Biochemist: How does an antibody grip a site that mixes small polar side chains, hydrophobic patches, lysines and exposed backbone? The target is a glutaredoxin family protein from Alicyclobacillus.

Target sequence: MSSNPRVVVYSSPTCSDCNAGKKFLTEHNIDYVDHDVSQQSEADALKKLTGKSIVPTFVINDKILYGFAASREEIEGLLLKSRS

Starting Fv: VH: DVQLQESGPSLVKPSQTLSLTCSVTGDSVTSDVWSWIRKFPGNRLEYMGFVAPGGSKYYNPSLKSRISITRDTSKNQYYLDLNSVTTEDTATYYCANEPDSYWGQGTLVTVSA VL: DIVLTQSPATLSVTPGNSVSLSCRASQSVLDHLHWYQQKSHESPRLLIKYASELQSGIPSRFSGSGSGTDFTLSINSVETEDFGMYFCQQIFHAPPTFGGGTKLEIK

The predicted pose of the binder on its target:
Amino acid sequence: MSSNPRVVVYSSPTCSDCNAGKKFLTEHNIDYVDHDVSQQSEADALKKLTGKSIVPTFVINDKILYGFAASREEIEGLLLKSRS
Amino acid sequence: DVQLQESGPSLVKPSQTLSLTCSVTGDSVTSDVWSWIRKFPGNRLEYMGFVAPGGSKYYNPSLKSRISITRDTSKNQYYLDLNSVTTEDTATYYCANEPDSYWGQGTLVTVSA
Amino acid sequence: DIVLTQSPATLSVTPGNSVSLSCRASQSVLDHLHWYQQKSHESPRLLIKYASELQSGIPSRFSGSGSGTDFTLSINSVETEDFGMYFCQQIFHAPPTFGGGTKLEIK
């Protein structure tokens, strides 16, 4: 049974910070669910969840983090700390 | 109606911490997104960061190592701390709520030796 | 970062005439573009949210249009109270950014 964290990313295809975040996840072999908020239903869902439609938004377990560059250190702590 | 009011020093010396308070009436600091924005001389606006209802925070990466936004629910206030200021941090500082975008009056903070 | 380019930088107009202000984003921000007015010695006031939604309490002579990268704020029959600075803002791609502003002044 995996105890891996649940990772959800709300993103847009043309968003460079979003793509950097997804590349980080892929390079560390972290599974994630991607929601493309260029589709209106996904943008509406993100607004309902957080009060904003800002991308990227990461949901890691139940923690919401905004921006990959802005949240990188915390994301690393949540996803990589078991390495030690 | 939601009203926001900034308070704090108007003059801060370089290398010190700029600390501002936003007092909120008409809404709770835990029920909305509360942000800090500054306007430099020459009309350039910069989005500094926010705190969301659940307590999650966002800081502009240009400020990340220096900025902290906190709140005190018993006083219905939220705060800006900006460390290690330089003269380039001279600006008018605004607190604001979202989504309705009510803004405080703004407070000019000058960073000068 | 998303660069928002506003044009013109200064727009001189006789009251009663209509104007359009431009904001162009360096990448698509969908409809997540907001317009603010700021008069001298006042705080910014939200006029239009999500490209075209008129904020409550704002006169109907203000309107917004556009999507993606090209956005327009229109003021039909400018009144003397409308003179001041106008800024666009995106809060879609982190970090949120503002345009450089358009000054609307009396001709």
């Amino acid at each position: 049974m995996s105890s891996n964290p649940r990772v959800v990313v709300y993103s847009s295809p043309t968003c460079s910070d979003c793509n950097a975040g997804k590349k980080f996840l892929t390079e560390h072999n972290i599974d994630y669910v991607d929601h493309d908020v260029s589709q209106q239903s996904e943008a509406d869902a993100l607004k309902k969840l957080t009060g904003k439609s800002i991308v990227p938004t990461f949901v890691i377990n139940d923690k919401i983090l905004y921006g990959f560059a802005a949240s990188r250190e915390e994301i690393e702590g949540l996803l990589l700390k078991s390495r030690s | 109606d939601v009203q926001l009011q900034e308070s704090g020093p108007s003059l801060v010396k370089p290398s010190q911490t700029l600390s501002l308070t936003c007092s909120v009436t008409g809404d709770s600091v835990t029920s909305d997104v509360w942000s800090w924005i500054r306007k430099f001389p020459g009309n350039r606006l910069e989005y500094m960061g926010f705190v969301a209802p659940g307590g999650s925070k966002y800081y502009n990466p240009s400020l990340k190592s220096r900025i902290s936004i906190t709140r005190d629910t018993s006083k219905n206030q939220y705060y800006l701390d900006l460390n290690s200021v330089t003269t380039e941090d001279t600006a008018t500082y605004y607190c604001a709520n979202e989504p309705d975008s009510y803004w405080g009056q703004g407070t000019l903070v000058t960073v000068s030796a | 970062d998303i660069v928002l380019t506003q044009s013109p930088a200064t727009l001189s107009v006789t009251p009663g005439n209509s104007v359009s202000l431009s904001c162009r984003a360096s990448q698509s921000v969908l409809d997540h573009l907001h317009w603010y007015q700021q008069k001298s010695h006042e705080s910014p006031r939200l006029l239009i949210k999500y490209a075209s939604e008129l904020q409550s309490g704002i006169p109907s002579r203000f309107s917004g249009s556009g999507s993606g990268t090209d956005f327009t704020l229109s003021i039909n029959s400018v009144e003397t109270e409308d003179f001041g600075m106008y800024f666009c803002q995106q809060i879609f791609h982190a970090p949120p950014t503002f345009g450089g502003g358009t000054k609307l002044e009396i001709k």

Structural biologist: All structures and binding outcomes here come from computer prediction, and none from experiment. Numbering is sequential along each chain. Antibody residues carry VH or VL; all others are the target's. Each variant is built on, and compared with, the best design so far, the incumbent.

Biochemist: What about phenylalanine in place of VL Leu30, which rests against Ser38 from CDR-L1?

Structural biologist: Computed binding stays about level, so the starting design remains the incumbent. The ring also rests on Ser38, apparently finding nothing more to cover, while VL His93 loses touch with Val55.

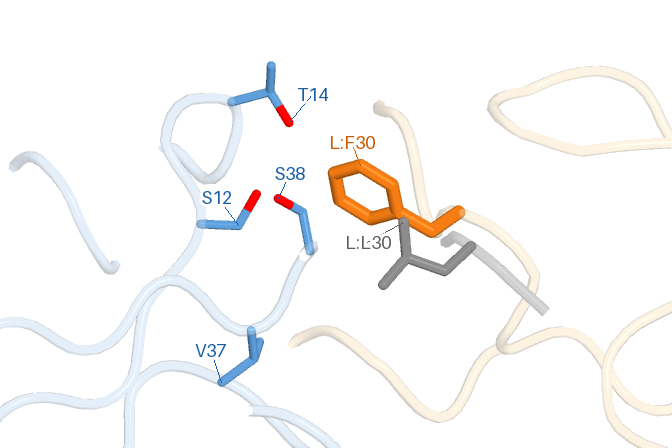
Phenylalanine in place of VL Leu30 near Ser38, with the old side chain gray, the new one orange and target residues blue. The close-ups each come from a single predicted structure, whose polar contacts are dashed; the text counts only contacts that most of the models share.

Biochemist: And tyrosine in place of VL Leu30, together with leucine in place of VL Phe92? That CDR-L3 phenylalanine contacts Ser12, Val37 and Val55, and pairs its backbone with Val55.

Structural biologist: The calculation favors this variant, and both replacements carry forward. The tyrosine lies against Ser38. The leucine keeps only the packing and backbone hydrogen bond with Val55, and VL His93 again loses Val55. A smaller side chain may ease the backbone pairing, but this variant cannot apportion credit.

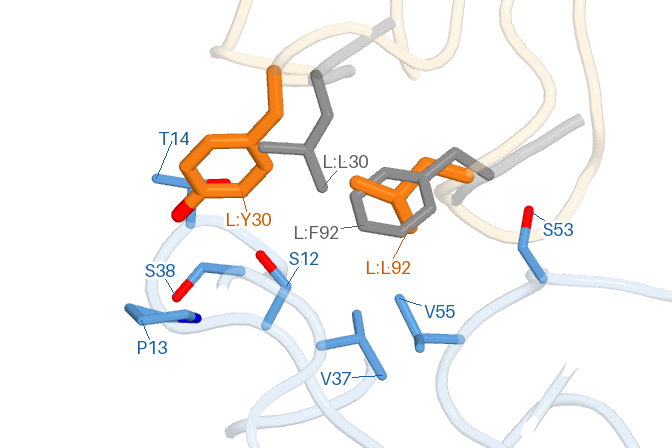
Tyrosine and leucine in place of VL Leu30 and VL Phe92, near Ser12, Val37, Ser38 and Val55.

Biochemist: In CDR-H2, VH Ser56 touches Tyr66 and hydrogen-bonds to the Ile64 backbone. What does valine do in its place?

Structural biologist: Computed binding goes down sharply. Valine contacts Ile64 and Tyr66 but cannot make the serine's hydrogen bond, probably leaving a backbone group at the strand edge unsatisfied. A new bond from VL His32 to Ser53 does not compensate.

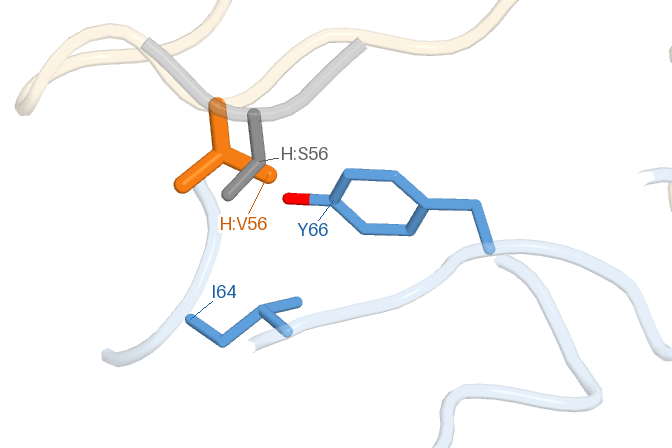
Valine in place of VH Ser56, beside Ile64 and Tyr66.

Biochemist: What about tyrosine in place of VL Leu92, the backbone partner of Val55?

Structural biologist: That variant is much less likely to bind, by the model. No reliable docking emerges, so there are no contacts to interpret. Phenylalanine fits here in the starting design, so the added hydroxyl may be too much, but that is conjecture.

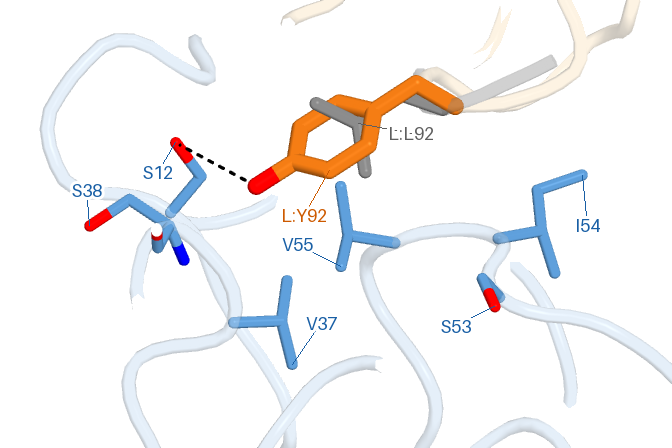
Tyrosine in place of VL Leu92, with Val37, Ile54 and Val55.

Biochemist: VH Glu98 in CDR-H3 lies against Lys52 and forms a salt bridge with it. And with aspartate in its place?

Structural biologist: The replacement is expected to enhance affinity and joins the incumbent. Packing and salt bridge both persist, and VL His32 gains a hydrogen bond to Ser53. The shorter side chain may hold its charge by the lysine with less flexibility to lose.

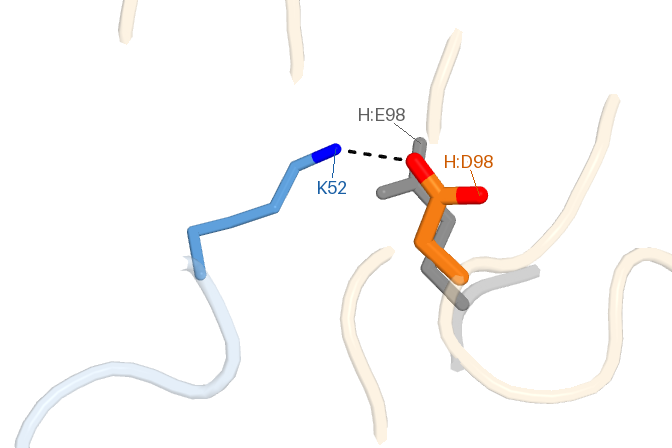
Aspartate in place of VH Glu98, beside Lys52.

Biochemist: How does tryptophan fare in place of VH Tyr58, which sits against Tyr66 and Ala70?

Structural biologist: It is strongly disfavored by the calculation. The indole keeps Tyr66 but not Ala70, and VL Tyr50 loses its hydrogen bond to Lys47. The larger ring plausibly shifts how the whole Fv sits.

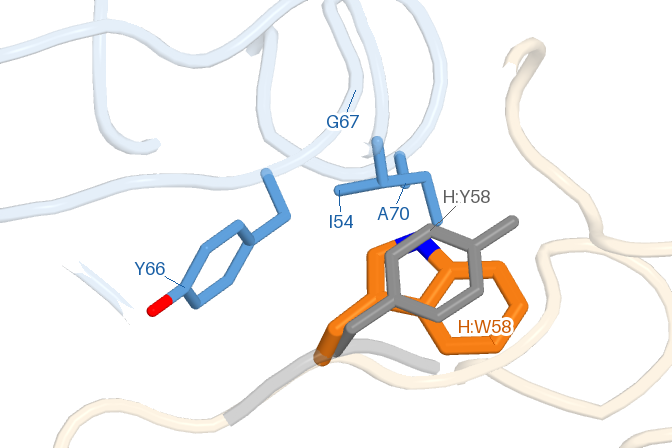
Tryptophan in place of VH Tyr58, near Tyr66 and Ala70.

Biochemist: VL His93 in CDR-L3 now leans on Thr14 and Cys15. What about glutamine in its place?

Structural biologist: Computed binding goes down. Glutamine keeps Cys15, reaches Asp17 and hydrogen-bonds to the Ser16 backbone, but gives up Thr14. A compact ring may suit this loop better than a flexible amide, even one with an extra bond.

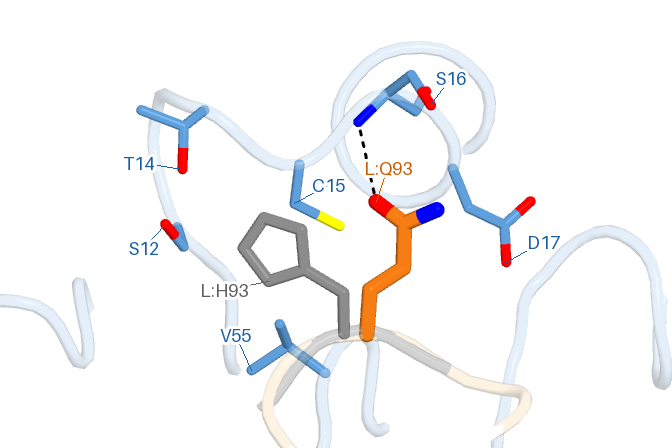
Glutamine in place of VL His93, near Thr14, Cys15, Ser16 and Asp17.

Biochemist: And glutamate in place of VL Pro96, which touches Ile54 from the same CDR?

Structural biologist: This variant is more likely to bind, by the model, and becomes the incumbent. Glutamate retains Ile54 and adds a salt bridge to Lys52, so its methylenes seem to serve the hydrophobic neighbor while its carboxylate serves the charged one. Ser53 also trades its hydrogen bond with VL His32 for one with VL Tyr50.

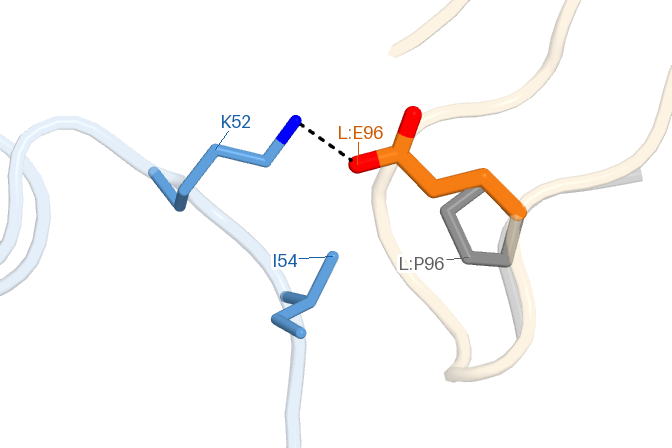
Glutamate in place of VL Pro96, beside Lys52 and Ile54.

Biochemist: VL His32 in CDR-L1 now only grazes Ala43 and Ser53. What does threonine do in its place?

Structural biologist: It is expected to reduce affinity. Threonine just brushes Ser53, VH Val33 loses Gly51, and VH Tyr58 picks up Ile54. The histidine may help fill the interface, though such faint contacts explain little.

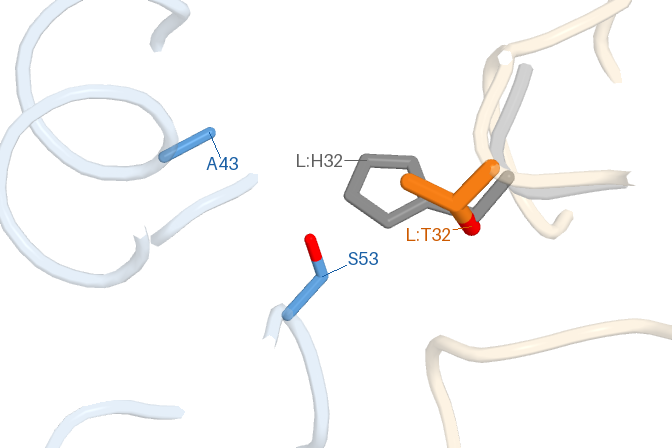
Threonine in place of VL His32, near Ala43 and Ser53.

Biochemist: VL Tyr30 now hydrogen-bonds to Ser12 besides touching Ser38. What if leucine returns in its place?

Structural biologist: Computed binding hardly moves, and the tyrosine stays. Leucine lacks the hydrogen bond but contacts Val37 and Ser38. That suggests the earlier paired gain owes more to VL Leu92, although the background has since changed.

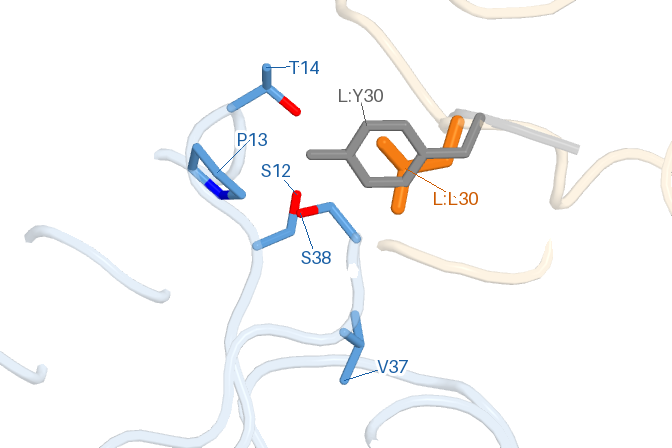
Leucine in place of VL Tyr30, near Ser12, Val37 and Ser38.

Biochemist: And phenylalanine in place of VH Tyr58, over Tyr66 and Ala70?

Structural biologist: The calculation has no real preference, so the incumbent stands. The ring keeps Tyr66 and loses Ala70, while VH Ser56 gains contact with Ile64. The hydroxyl and the Ala70 contact both look dispensable, which points to bulk as the trouble with tryptophan.

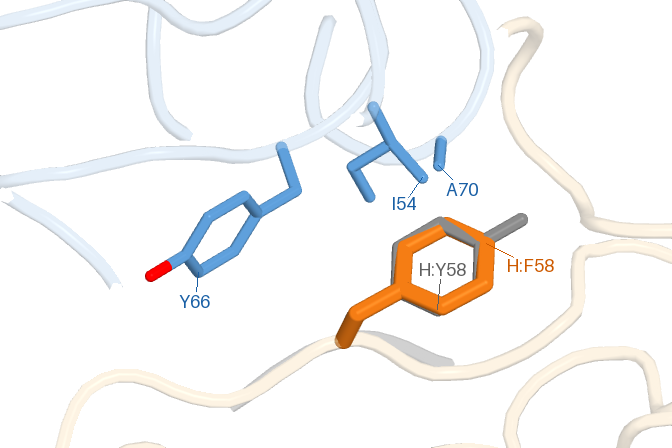
Phenylalanine in place of VH Tyr58, near Ile54, Tyr66 and Ala70.

Biochemist: What about arginine in place of VL Tyr30, beside Ser12 and Ser38?

Structural biologist: That replacement is disfavored by the calculation. Arginine keeps Ser38 and bonds to the Val37 backbone, but the backbone hydrogen bond between VL Ser28 and Thr14 goes, as does the packing of VH Tyr58 and VH Lys64 on Ala70. The long, charged side chain may nudge the Fv out of position.

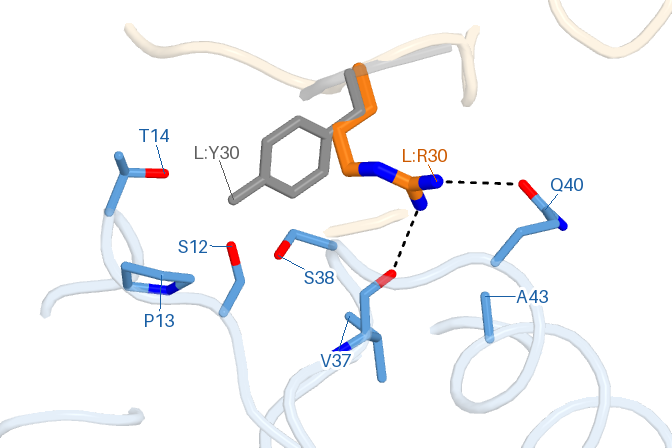
Arginine in place of VL Tyr30, near Ser12, Thr14, Val37 and Ser38.

Biochemist: Take leucine in place of VH Phe50 with valine in place of VL Ile91. The phenylalanine covers Lys52, Ile54 and Tyr66; the isoleucine just skims Ser53 and Ile54.

Structural biologist: Together they are expected to reduce affinity greatly. Valine skims the same residues, while leucine keeps Lys52 and Tyr66 but misses Ile54. In the framework, VH Tyr47 loses its hydrogen bond to Lys52, VH Lys64 its bond to the Ala70 backbone, and VH Pro61 its Ala70 contact. I suspect the missing ring, but neither replacement appears alone.

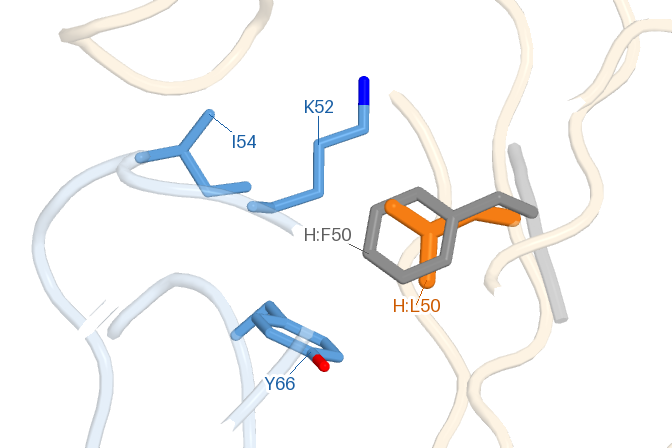
Leucine in place of VH Phe50, near Lys52, Ile54 and Tyr66.

Biochemist: What happens with serine in place of VL Glu96, the partner of Lys52 and Ile54?

Structural biologist: Computed binding goes down steeply. Serine makes no lasting contact, VH Lys64 lets go of Ala70, and Ser53 switches from VL Tyr50 back to VL His32. Serine is presumably too small for Ile54, which even proline reaches, and has no charge for Lys52.

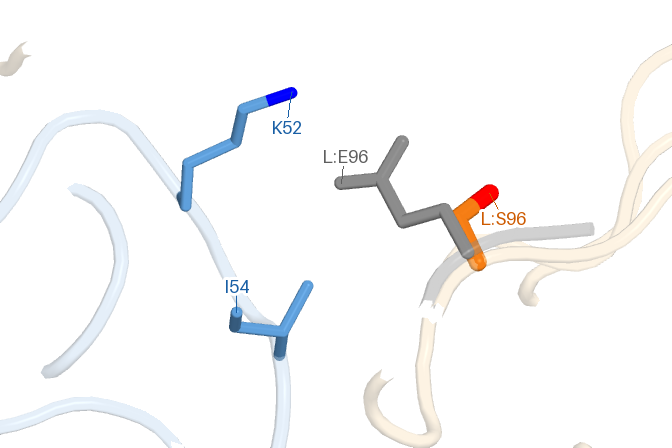
Serine in place of VL Glu96, with Lys52 and Ile54.

Biochemist: And isoleucine in place of VH Lys57, a CDR-H2 residue that scarcely meets Tyr66?

Structural biologist: The variant is about as likely to bind, by the model, and is not kept. Isoleucine stays equally marginal, probably pointing away from the target. VH Tyr58 gains Ile54, and VH Lys64 stops packing against Ala70.

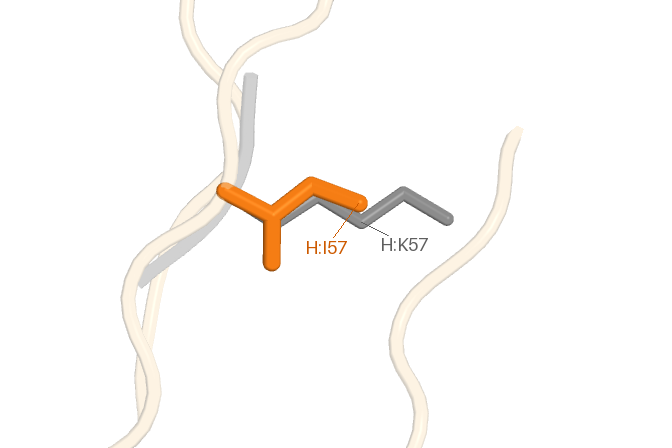
Isoleucine in place of VH Lys57, with no target residue close enough to draw.

Biochemist: What about valine in place of VL Leu92, which both touches Val55 and bonds to its backbone?

Structural biologist: Expected affinity is essentially unchanged, so leucine remains. Valine loses the packing but keeps the backbone bond, and VL His93 gains a hydrogen bond to Ser12. The main chain seems to do most of the work here.

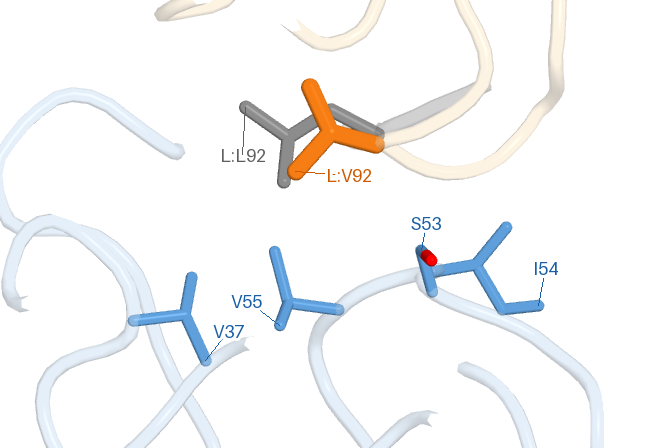
Valine in place of VL Leu92, near Ile54 and Val55.

Biochemist: And threonine in place of VL Tyr30, with its Ser12 bond and Ser38 contact?

Structural biologist: Computed binding holds steady, as does the incumbent. Threonine makes no consistent contact, while VH Tyr58 gains Ile54. This position apparently contributes little, even though arginine there can disturb the fit.

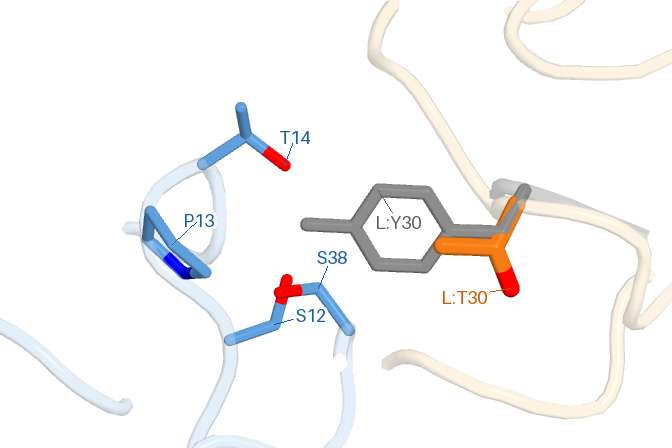
Threonine in place of VL Tyr30, with Ser12 and Ser38.

Biochemist: How about tryptophan in place of VL His93, against Thr14 and Cys15?

Structural biologist: By the model, it is less likely to bind. The indole touches both residues, but VL Ser28 loses its backbone bond to Thr14 and VH Lys64 its packing on Ala70. Extra bulk may push the target loop away.

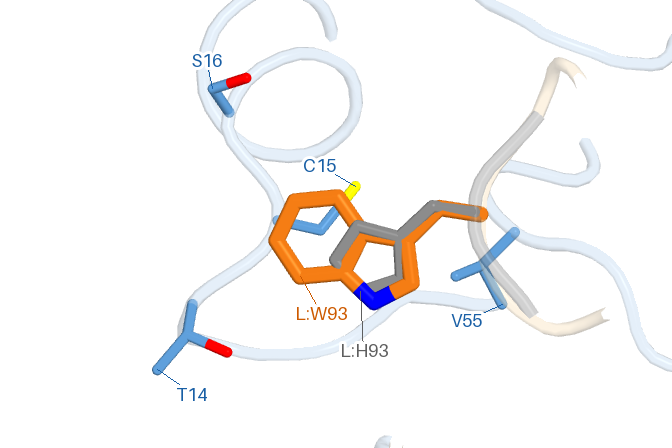
Tryptophan in place of VL His93, beside Thr14 and Cys15.

Biochemist: Which design comes out best overall?

Structural biologist: The one carrying VL Tyr30, VL Leu92, VL Glu96 and VH Asp98. The calculation strongly favors it over the start, and its interface is predicted with confidence.

Final Fv: VH: DVQLQESGPSLVKPSQTLSLTCSVTGDSVTSDVWSWIRKFPGNRLEYMGFVAPGGSKYYNPSLKSRISITRDTSKNQYYLDLNSVTTEDTATYYCANDPDSYWGQGTLVTVSA VL: DIVLTQSPATLSVTPGNSVSLSCRASQSVYDHLHWYQQKSHESPRLLIKYASELQSGIPSRFSGSGSGTDFTLSINSVETEDFGMYFCQQILHAPETFGGGTKLEIK

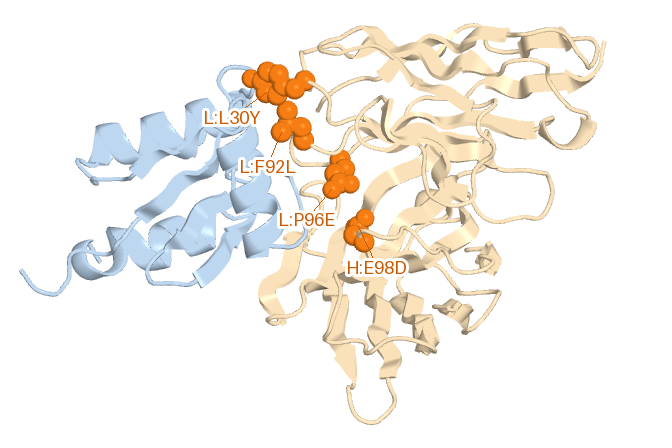
The whole final complex, with the target pale blue, the Fv pale orange and the changed side chains as orange spheres.

Biochemist: So what does this target want from a binder?

Structural biologist: The predictions favor surrounding Lys52 with carboxylates, a short one at VH Asp98 and a longer one at VL Glu96 that also covers Ile54. They favor backbone pairing with Val55 through VL Leu92 and VL Ala94, with leucine or valine at VL position 92. Along Ile64 and Tyr66, they prefer the small, polar VH Ser56, a single aromatic ring at VH position 58, and probably the ring of VH Phe50. Histidine is preferred at VL position 93, against Thr14 and Cys15, and at VL position 32.

VH position 57 and VL position 30 look tolerant, apart from arginine at the latter. The predictions warn against tryptophan at VH position 58 or VL position 93, tyrosine at VL position 92, valine at VH position 56, and shrinking VL Glu96 to serine.